# Designing a nanobody against a serine/threonine-protein phosphatase

The target is a eukaryotic serine/threonine-protein phosphatase.

Target sequence: MATQRQAGVDPALLDYIIERLTEVRSARLGKQLVELSETEIRKLCLASKDIFLQQPNLLEIKPPIKICGLFERGGYPPEANYLFLGSYVDHGKQSLETICLLLAYKIKYPENFFLLRGNHECAYINRLYGFYDECKRRYNVRLWKIFTDCFNCLPVAALIDKKILCMHGGLSPDLANLDQIRNLPRPTDVPDTGLLCDLLWSDPCRDIQGWGMNDRGVSYTFGPDKVSEFLTKHDLDLVCRANEVIYQLTSFHTFVYDSSLSGH

Starting nanobody, numbered sequentially along the chain: QVQLVESGGGLVQPGGSLRLSCAASGFTFSVVFMNWYRQVPGQGLEWVTSIDTGGRTVYADSVKGRFTVSRDNPKSTVSLQMNSLKPEDTGVYYCMAAFSYPAGEKHWGQGTQVTVSS

This is the structural model for those sequences.
Amino acid sequence: MATQRQAGVDPALLDYIIERLTEVRSARLGKQLVELSETEIRKLCLASKDIFLQQPNLLEIKPPIKICGLFERGGYPPEANYLFLGSYVDHGKQSLETICLLLAYKIKYPENFFLLRGNHECAYINRLYGFYDECKRRYNVRLWKIFTDCFNCLPVAALIDKKILCMHGGLSPDLANLDQIRNLPRPTDVPDTGLLCDLLWSDPCRDIQGWGMNDRGVSYTFGPDKVSEFLTKHDLDLVCRANEVIYQLTSFHTFVYDSSLSGH
Amino acid sequence: QVQLVESGGGLVQPGGSLRLSCAASGFTFSVVFMNWYRQVPGQGLEWVTSIDTGGRTVYADSVKGRFTVSRDNPKSTVSLQMNSLKPEDTGVYYCMAAFSYPAGEKHWGQGTQVTVSS
């Protein structure tokens, strides 16, 4: 064979993995854990990492698309296009099943399924909030490092229909133009200050003007004036972010954007 | 042992200036988010300003343009230059170190009194 297989996943194996992960969700997740081999998980991480690096850091997406945190009742790929806003790990005992299913769908539908980096896709954070311990307990620390390498390659923002800017956290005092997002290096850890940090960690605050203190001990809050200023400057309609409450990351509100409906 | 010691408070007339200092010890100063708060008589504790590990600053609306926060990482100090002081700036000023783990863990100094009186 003259063609070397890329760091992808054989389509039949990928379909098998998806079927197994989907069966666990149907059979009630807390009752049974999916048994994936370490090798299968490594293949998912390596293949999805390559796709993330081949796609831009600021994704440009055309509607229709569903923007959500996790799969909602009543919908699976390929029935819709999906954009997920980050923080897939550190949620209970089954973060591995969740992230593996999302990576498997990314590999299968690379142009219809999009994952943004959240503040928990960071080695420092997920070492403290459960994912490291889950990987160590169910597999080993090497696998956690493989996930870390994959997370360091996730895109950090999306621009839908050239009008909706999406990210996990929010705006940054350092964000003057969208090319700055495109030019962020990958792979990268999340630094404790600067543009990438703010995109993942900042929060809105209705009661201030400008930038303010963030009770998280990292990044800032931004007031409505900063949102309005940014939207006007960049000819955007909306900034879309994940829910700021960590405990609600497994139950995101689904926002469906369809340009045929936006005329109202 | 985390310690934060404020200094530089005092009595000043309206329109005057003061410079507060906070000396930090017992932790790696350069990687910690530093803050100034104040306790104004008859009010709760009020956030004044923050300076992050990269030197970026944010201010409460009530002090924007009058106060300037800075940090000196080699000396483990954070400073607050307060200009155009008003009677409503009177209070006890606290330095606070905010840690991201556990999220929102905070360590406070004992405070320094600032009195703005005509």

All structures and outcomes here are computed rather than measured, so read every effect on binding as a model's prediction.

## Across the binding loops

What happens when the incumbent, at first the starting design, takes Val31Asn in CDR1 together with Ser50Trp and Gly54Gln in CDR2? The triple mutant scores far below the incumbent, which stays. Before the change, all three residues sit at the margin of the interface: Val31 lightly touches the target's Asp192, Ser50 its Met213 and Gly54 its Thr193. Afterwards the model can't place the binder reliably, so there are no new contacts to read. Bulky tryptophan in place of small serine may be hard to fit, but the three mutations can't be told apart.

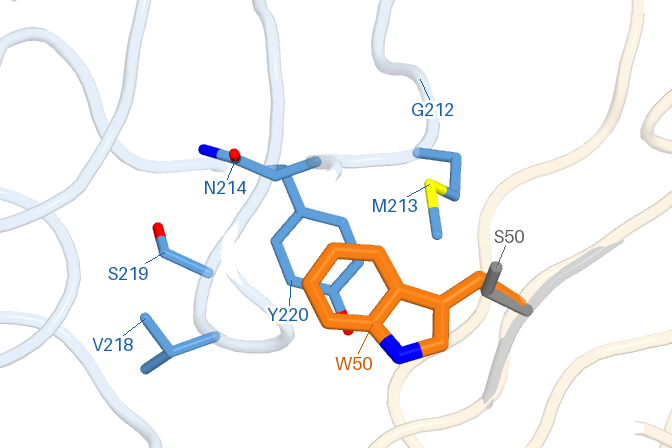
Ser50Trp laid onto the earlier design's pose, near the target's Met213, Val218 and Tyr220, with the old side chain gray, the new one orange and the target's residues blue. These views use one predicted model apiece and draw its polar contacts as dashes; the text goes by what most predictions agree on, which may be fewer bonds.

What if Phe33Leu in CDR1, Asp52Arg in CDR2 and Ser100Asp in CDR3 are made together? This combination is predicted to diminish binding severely, and the incumbent is kept. Phe33 packs against the target's Gly217, Val218 and Tyr220, while Asp52 hydrogen-bonds to its Thr193 and Tyr220. Ser100 only grazes Arg216 and Gly217. None of these contacts can be followed into the variant, whose pose is unreliable. Arginine reverses the charge at position 52, which plausibly upsets the hydrogen bonds there, though the other two mutations may share the blame.

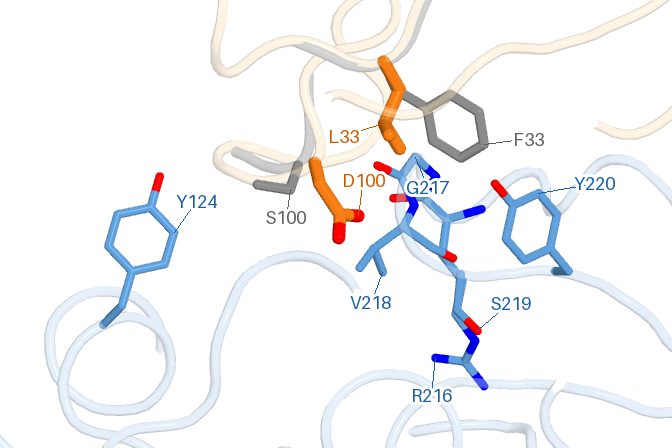
Ser100Asp and Phe33Leu laid onto the earlier design's pose, near the target's Arg216, Gly217, Val218 and Tyr220.

Can the interface accept Asp52Gly in CDR2 alongside Tyr101Leu in CDR3? The pair ranks far worse than the incumbent and is dropped. Asp52 brings its hydrogen bonds to the target's Thr193 and Tyr220, and Tyr101 packs against Leu128 on a target helix. With both changed, the model no longer settles on a trustworthy arrangement. Glycine has no side chain with which to replace the aspartate's bonds, a likely part of the problem, but the step doesn't separate that loss from the change at 101.

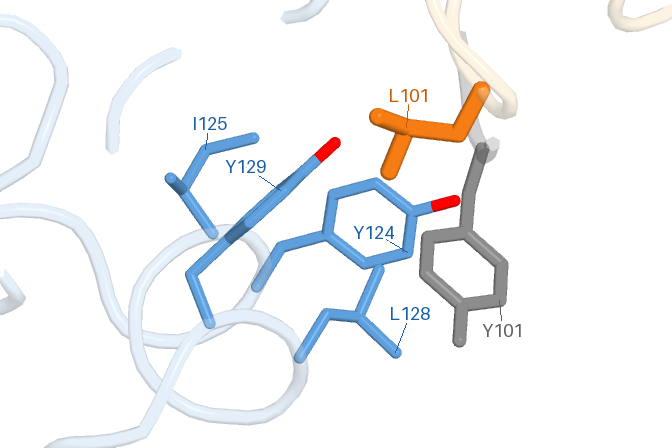
Tyr101Leu, near the target's Tyr124, Ile125, Leu128 and Tyr129.

## Asp52, Arg56 and the edge of CDR1

How does the incumbent respond to Asp52Pro and Arg56His, both in CDR2? Together they are predicted to destabilize the complex strongly, so neither is carried forward. Arg56 is the busiest residue in this loop: it forms salt bridges with the target's Asp174 and Asp198, packs on Asp174, Gly194 and Tyr220, and hydrogen-bonds to Tyr220 through its backbone. The variant yields no dependable pose. Histidine is shorter than arginine and often uncharged, so it probably serves the two acids less well, while proline can't replace Asp52's side-chain hydrogen bonds.

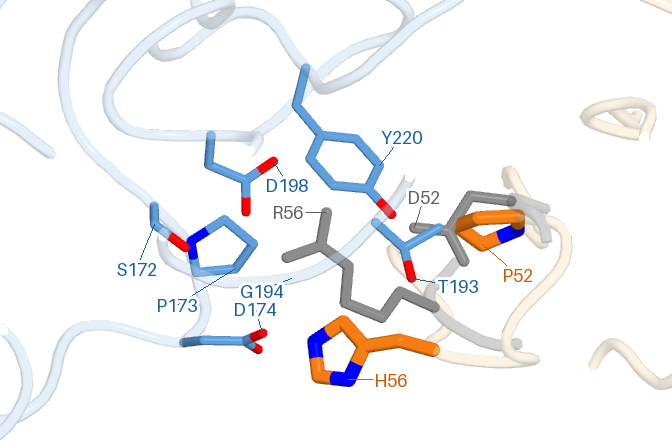
Arg56His and Asp52Pro, near the target's Asp174, Thr193, Asp198 and Tyr220.

What does trimming CDR1 with the single mutation Val31Ala do? It is predicted to be harmless, scoring about level with the incumbent, which remains in place. Val31 makes only a light contact with the target's Asp192, and Ala31 has no lasting contact at all. The likely reason is simply that there was little to lose: a small greasy side chain offers nothing special to an acid.

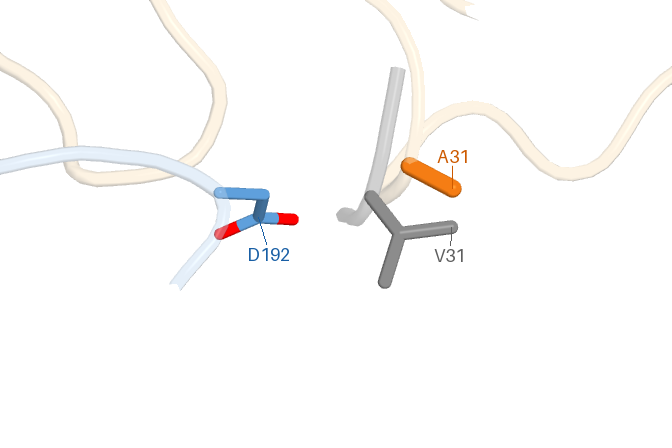
Val31Ala, near the target's Asp192.

What if Asp52Glu keeps the acid in CDR2 while Tyr59Leu changes its neighbour? The pair scores below the incumbent and isn't adopted. Glu52 still hydrogen-bonds to the target's Thr193 and Tyr220 and now packs on both, whereas Leu59 loses Tyr59's faint touch on Trp211. Elsewhere, Trp47 gains packing on Tyr220 and the binder's Asp61 gains a salt bridge with Lys226, but Phe33 loses its packing on Tyr220 and Arg56 its backbone hydrogen bond there. Those losses around Tyr220 may matter, yet the contacts don't settle the question.

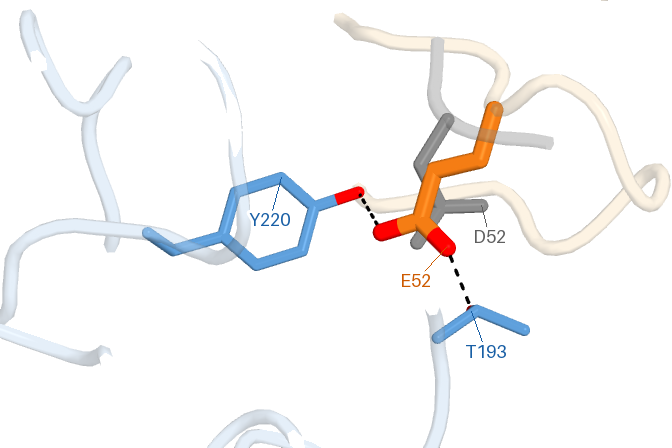
Asp52Glu, near the target's Thr193 and Tyr220.

## The turn of CDR2

Can CDR2 take Ser50Gly, Asp52Ile and Gly54Glu at once? This triple mutant is predicted to be very harmful, and the incumbent holds. Asp52 is the main contact of the three, through its hydrogen bonds to the target's Thr193 and Tyr220; Ser50 and Gly54 merely brush Met213 and Thr193. No confident placement survives the changes. Isoleucine's side chain can't hydrogen-bond, which probably hurts at 52, although the share of each mutation stays unknown.

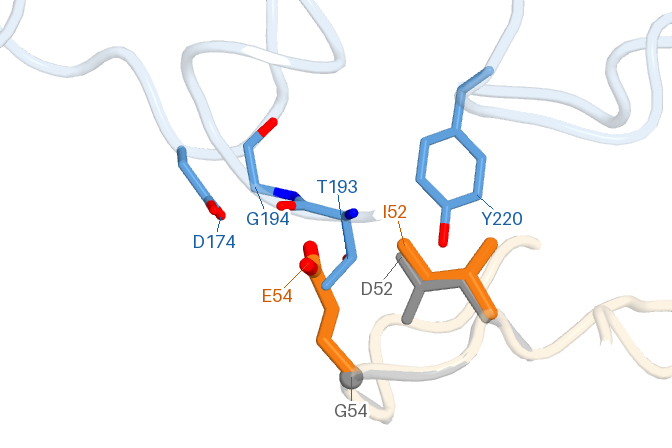
Asp52Ile and Gly54Glu laid onto the earlier design's pose, near the target's Asp174, Thr193, Gly194 and Tyr220.

Would Asp52Gln, Gly54Gln and Tyr101Gly, spread over CDR2 and CDR3, work any differently? The set ranks far worse than the incumbent, and nothing is kept. Glutamine is polar like Asp52 but lacks its charge, and Gln54 is much larger than the glycine that lightly touches the target's Thr193. At 101, glycine takes away the ring that packs on Leu128. That loss of side chain is one plausible cause, but with the pose uncertain and three mutations mixed, it can't be singled out.

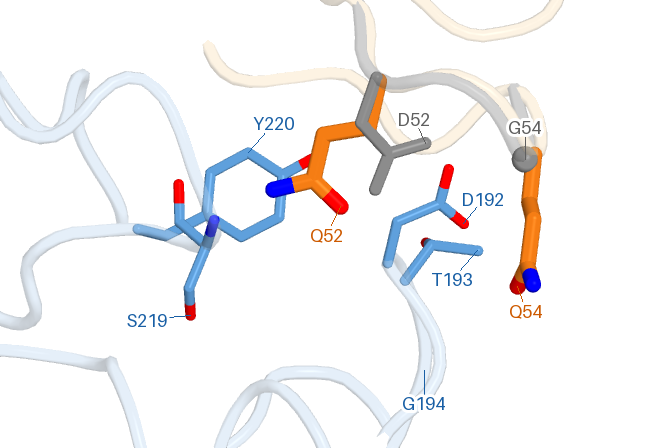
Asp52Gln and Gly54Gln laid onto the earlier design's pose, near the target's Asp192, Thr193, Gly194 and Tyr220.

What does Arg56Phe do on its own? It is predicted to diminish binding drastically, and the incumbent stands. This time a single mutation carries the result. Arg56 pairs with the target's Asp174 and Asp198 and packs on Asp174, Gly194 and Tyr220; with Phe56, the model finds no pose it can trust. Phenylalanine has size and an aromatic ring but no positive charge, so it probably leaves the two acids without their partner.

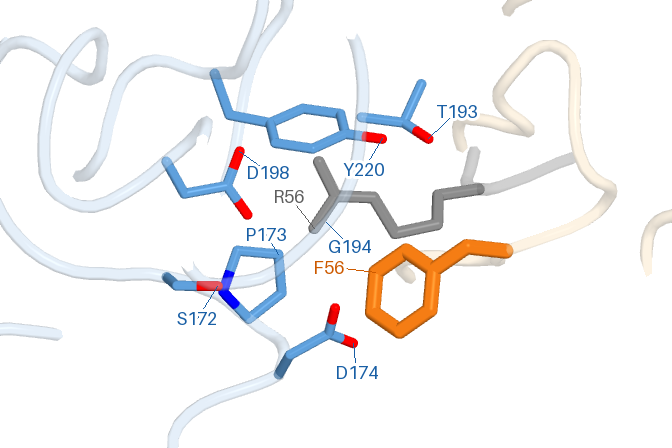
Arg56Phe, near the target's Asp174, Gly194, Asp198 and Tyr220.

## CDR1 and its neighbours

What if Val31Arg puts a charge in CDR1 while Thr53Ser trims CDR2? The pair is predicted to boost binding and becomes the new incumbent. Arg31 forms a salt bridge with the target's Asp192, which Val31 only touched. Ser53, in turn, gives up Thr53's hydrogen bond to and packing on Asp192, keeping light contact with Asp192 and Thr193, and Asp52 no longer packs on Tyr220. A positive side chain facing an acid is a sensible explanation for the gain, but the two mutations aren't tested apart.

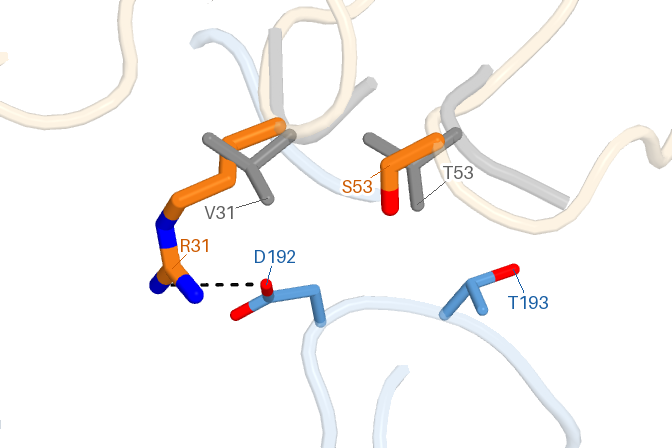
Thr53Ser and Val31Arg, near the target's Asp192 and Thr193.

How do Phe33Met in CDR1 and Pro102Arg in CDR3 fare on this background? Together they score above the incumbent, and both are carried forward. Phe33 now packs on the target's Val218, Ser219 and Tyr220; Met33 keeps all three and adds Gly217. Pro102 had no stable contact, while Arg102 lightly touches Tyr129. Methionine is also greasy, which suits this packing surface, but the credit belongs to the pair.

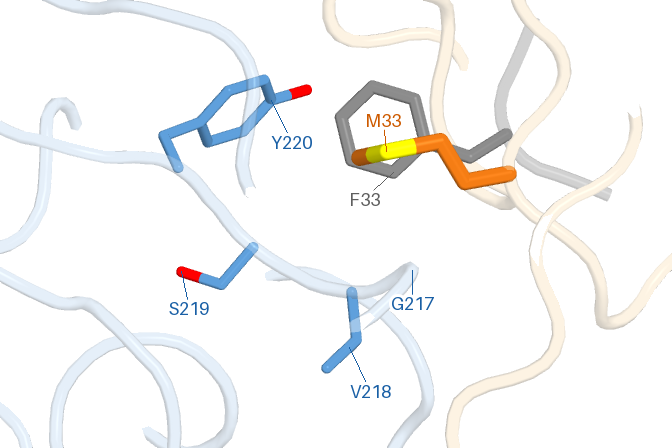
Phe33Met, near the target's Gly217, Val218, Ser219 and Tyr220.

Can Arg31Lys, Asp52Leu and Arg56Ala be combined? This trio is predicted to destabilize the complex badly, so the incumbent stays. It changes three polar anchors: Arg31 with its salt bridge to the target's Asp192, Asp52 with its bonds to Thr193 and Tyr220, and Arg56, which now also hydrogen-bonds to Thr193 besides pairing with Asp174 and Asp198. The variant has no reliable pose. Alanine can't replace arginine's charge, a probable contributor, though the effects remain entangled.

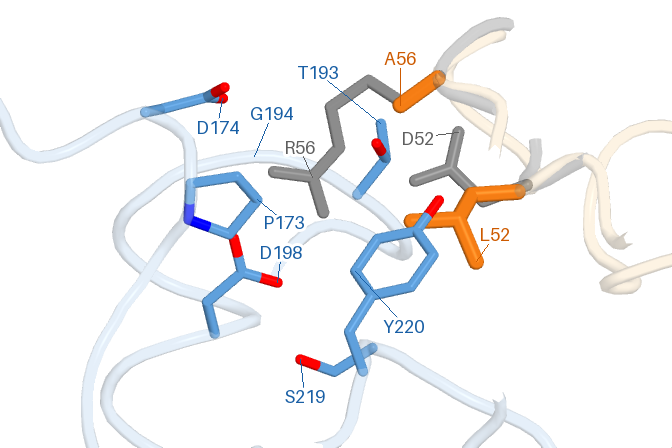
Arg56Ala and Asp52Leu laid onto the earlier design's pose, near the target's Asp174, Thr193, Asp198 and Tyr220.

## CDR3 against the helices

Do Val32Thr in CDR1 and Ala103Pro in CDR3 shift the balance? They are predicted to make no real difference, and the incumbent is retained without them. Residue 32 has no stable contact with the target as valine or as threonine. Ala103 lightly touches the target's Tyr129, and Pro103 does the same while also grazing Asp215. So little changes at the interface that a level result is unsurprising.

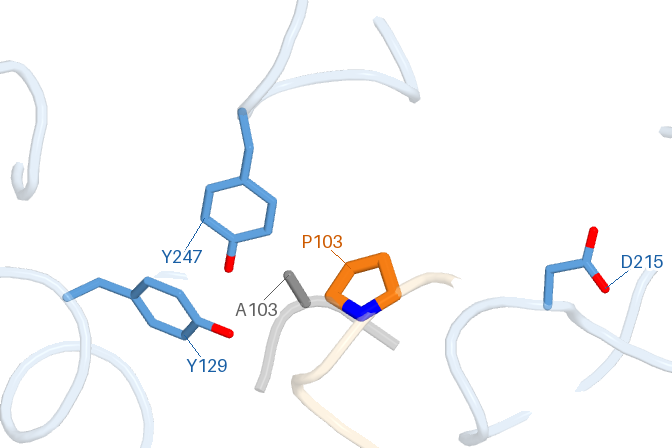
Ala103Pro, near the target's Tyr129, Asp215 and Tyr247.

What if Ala103Pro returns with Phe99Asp, also in CDR3, and Thr57Ile in CDR2? The trio ranks better than the incumbent and replaces it. Pro103 now packs on the target's Ile125, Trp201 and Val218, and its backbone hydrogen-bonds to Tyr129. Thr57 and Phe99 lose only faint touches, on Tyr220 and Arg216. Nearby, Ser53 regains a hydrogen bond to Asp192, Tyr101 packs on Asp192 and Ala98 on Gly217, while Arg31 loses its salt bridge and Met33 its packing on Gly217. Proline's nonpolar ring suits the greasy helix residues, but it did nothing notable beside Val32Thr, so the gain belongs to the combination.

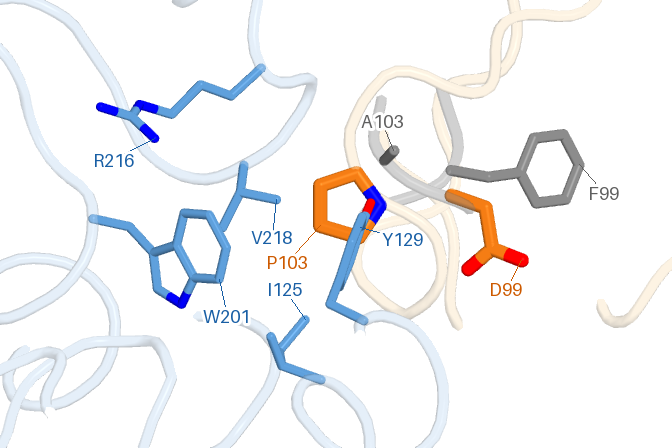
Ala103Pro and Phe99Asp, with the old binder laid onto the new pose, near the target's Ile125, Tyr129, Trp201 and Val218.

How does the region around Asp192 take Ser53Asn in CDR2 and Ser100Val in CDR3? The pair is predicted to be harmful, to a moderate degree, and is left out. On paper the contacts look sound: Asn53 keeps the hydrogen bond to the target's Asp192 and adds packing, Val100 packs on Asp192 and Val218 just as Ser100 did, and Tyr101 gains a hydrogen bond to Asp192. These contacts don't explain the drop.

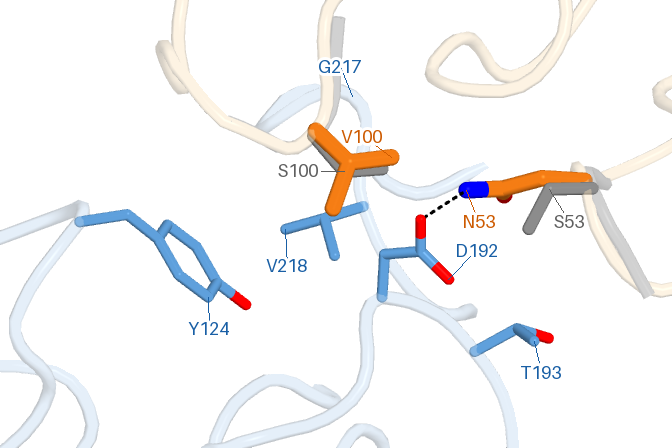
Ser100Val and Ser53Asn, near the target's Tyr124, Asp192, Thr193 and Val218.

Is a positive charge all that position 56 needs, as Arg56Lys asks? The single mutation scores far below the incumbent, and arginine stays. Arg56 pairs with the target's Asp174 and Asp198, hydrogen-bonds to Thr193 and, through its backbone, to Tyr220, and packs on its surroundings. Lys56 gives no pose worth trusting. Since lysine is also positive, charge alone seems insufficient; arginine's larger head group can hydrogen-bond with more partners at once.

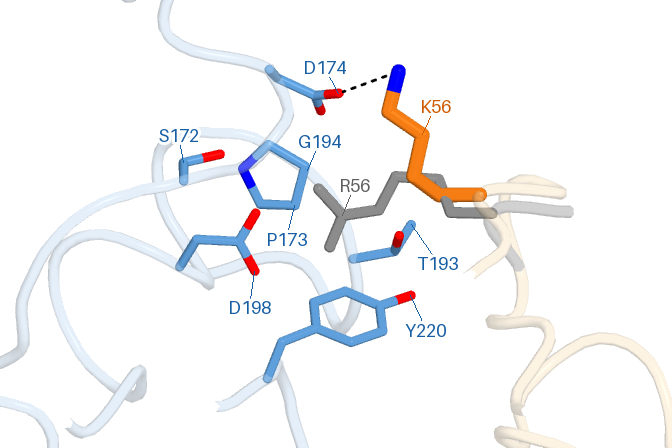
Arg56Lys, near the target's Asp174, Thr193, Gly194 and Asp198.

What does Tyr101His do by itself in CDR3? It is predicted to stabilize the complex further, and it becomes the incumbent. Tyr101 packs on the target's Tyr124 and Asp192; His101 keeps the packing on Tyr124 and hydrogen-bonds to Asp192. Around it, Arg31 packs on Asp192 and Ser100 hydrogen-bonds to it, while Ser53 loses its bond to Asp192 and Lys106 its bond to the backbone of Asp215. Histidine's ring is both aromatic and polar, which plausibly suits a spot between a tyrosine and an acid.

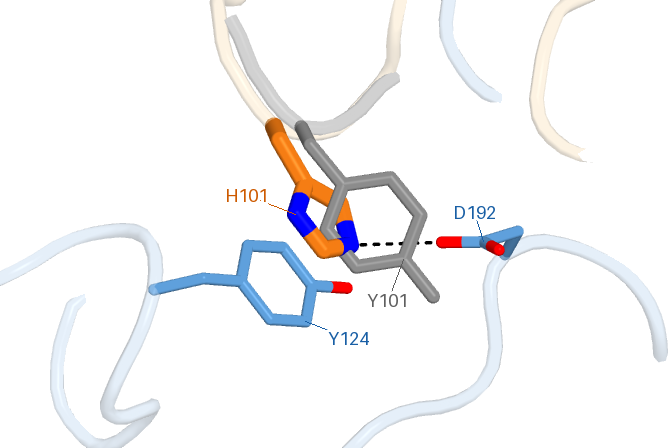
Tyr101His, near the target's Tyr124 and Asp192.

This last design is the best overall, and it ranks far better than the starting one. It carries Val31Arg, Phe33Met, Thr53Ser, Thr57Ile, Phe99Asp, Tyr101His, Pro102Arg and Ala103Pro.

Final sequence: QVQLVESGGGLVQPGGSLRLSCAASGFTFSRVMMNWYRQVPGQGLEWVTSIDSGGRIVYADSVKGRFTVSRDNPKSTVSLQMNSLKPEDTGVYYCMAADSHRPGEKHWGQGTQVTVSS

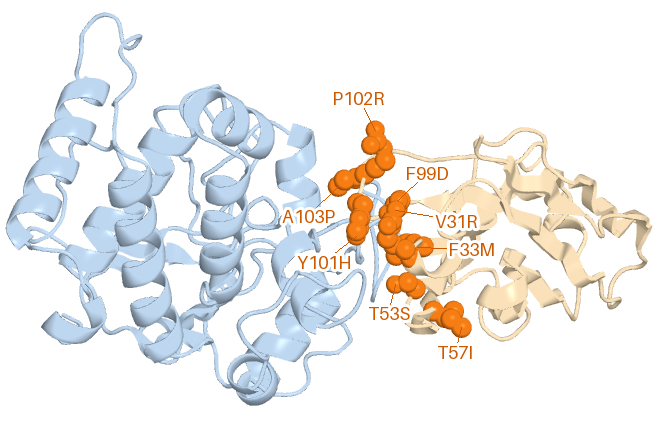
The whole final complex, with the target pale blue, the binder pale orange and the side chains that differ from the start shown as orange spheres.

## What this target wants from a binder

The predictions favor polar and charged anchors in CDR2. Position 56 gives the clearest lesson: it wants arginine, facing the target's Asp174 and Asp198. Phenylalanine and lysine each fail there alone, and histidine and alanine fail in company. Position 52 appears to want aspartate, bonded to Thr193 and Tyr220. Every replacement tried there ranks worse, even glutamate, which keeps those bonds, but always alongside other mutations.

Around the target's Asp192, the predictions favor side chains that suit an acid. Histidine at 101 helps on its own. Arginine at 31 arrives in a helpful pair, and alanine shows that the original valine mattered little. Serine at 100 also bonds to Asp192 in the final model.

Greasy contacts complete the interface: methionine at 33 on Tyr220, and proline at 103 on Ile125 and Trp201, each supported only as part of a combination. Trp47, Val58 and Lys106, which pairs with Asp215, stay in the final interface but are never varied, so their importance is untested.

The predictions advise against removing Arg56's charge or assuming lysine can stand in for it, and against disturbing Asp52. They also urge caution at 50 and 54, where every mutation tried belongs to a failing combination.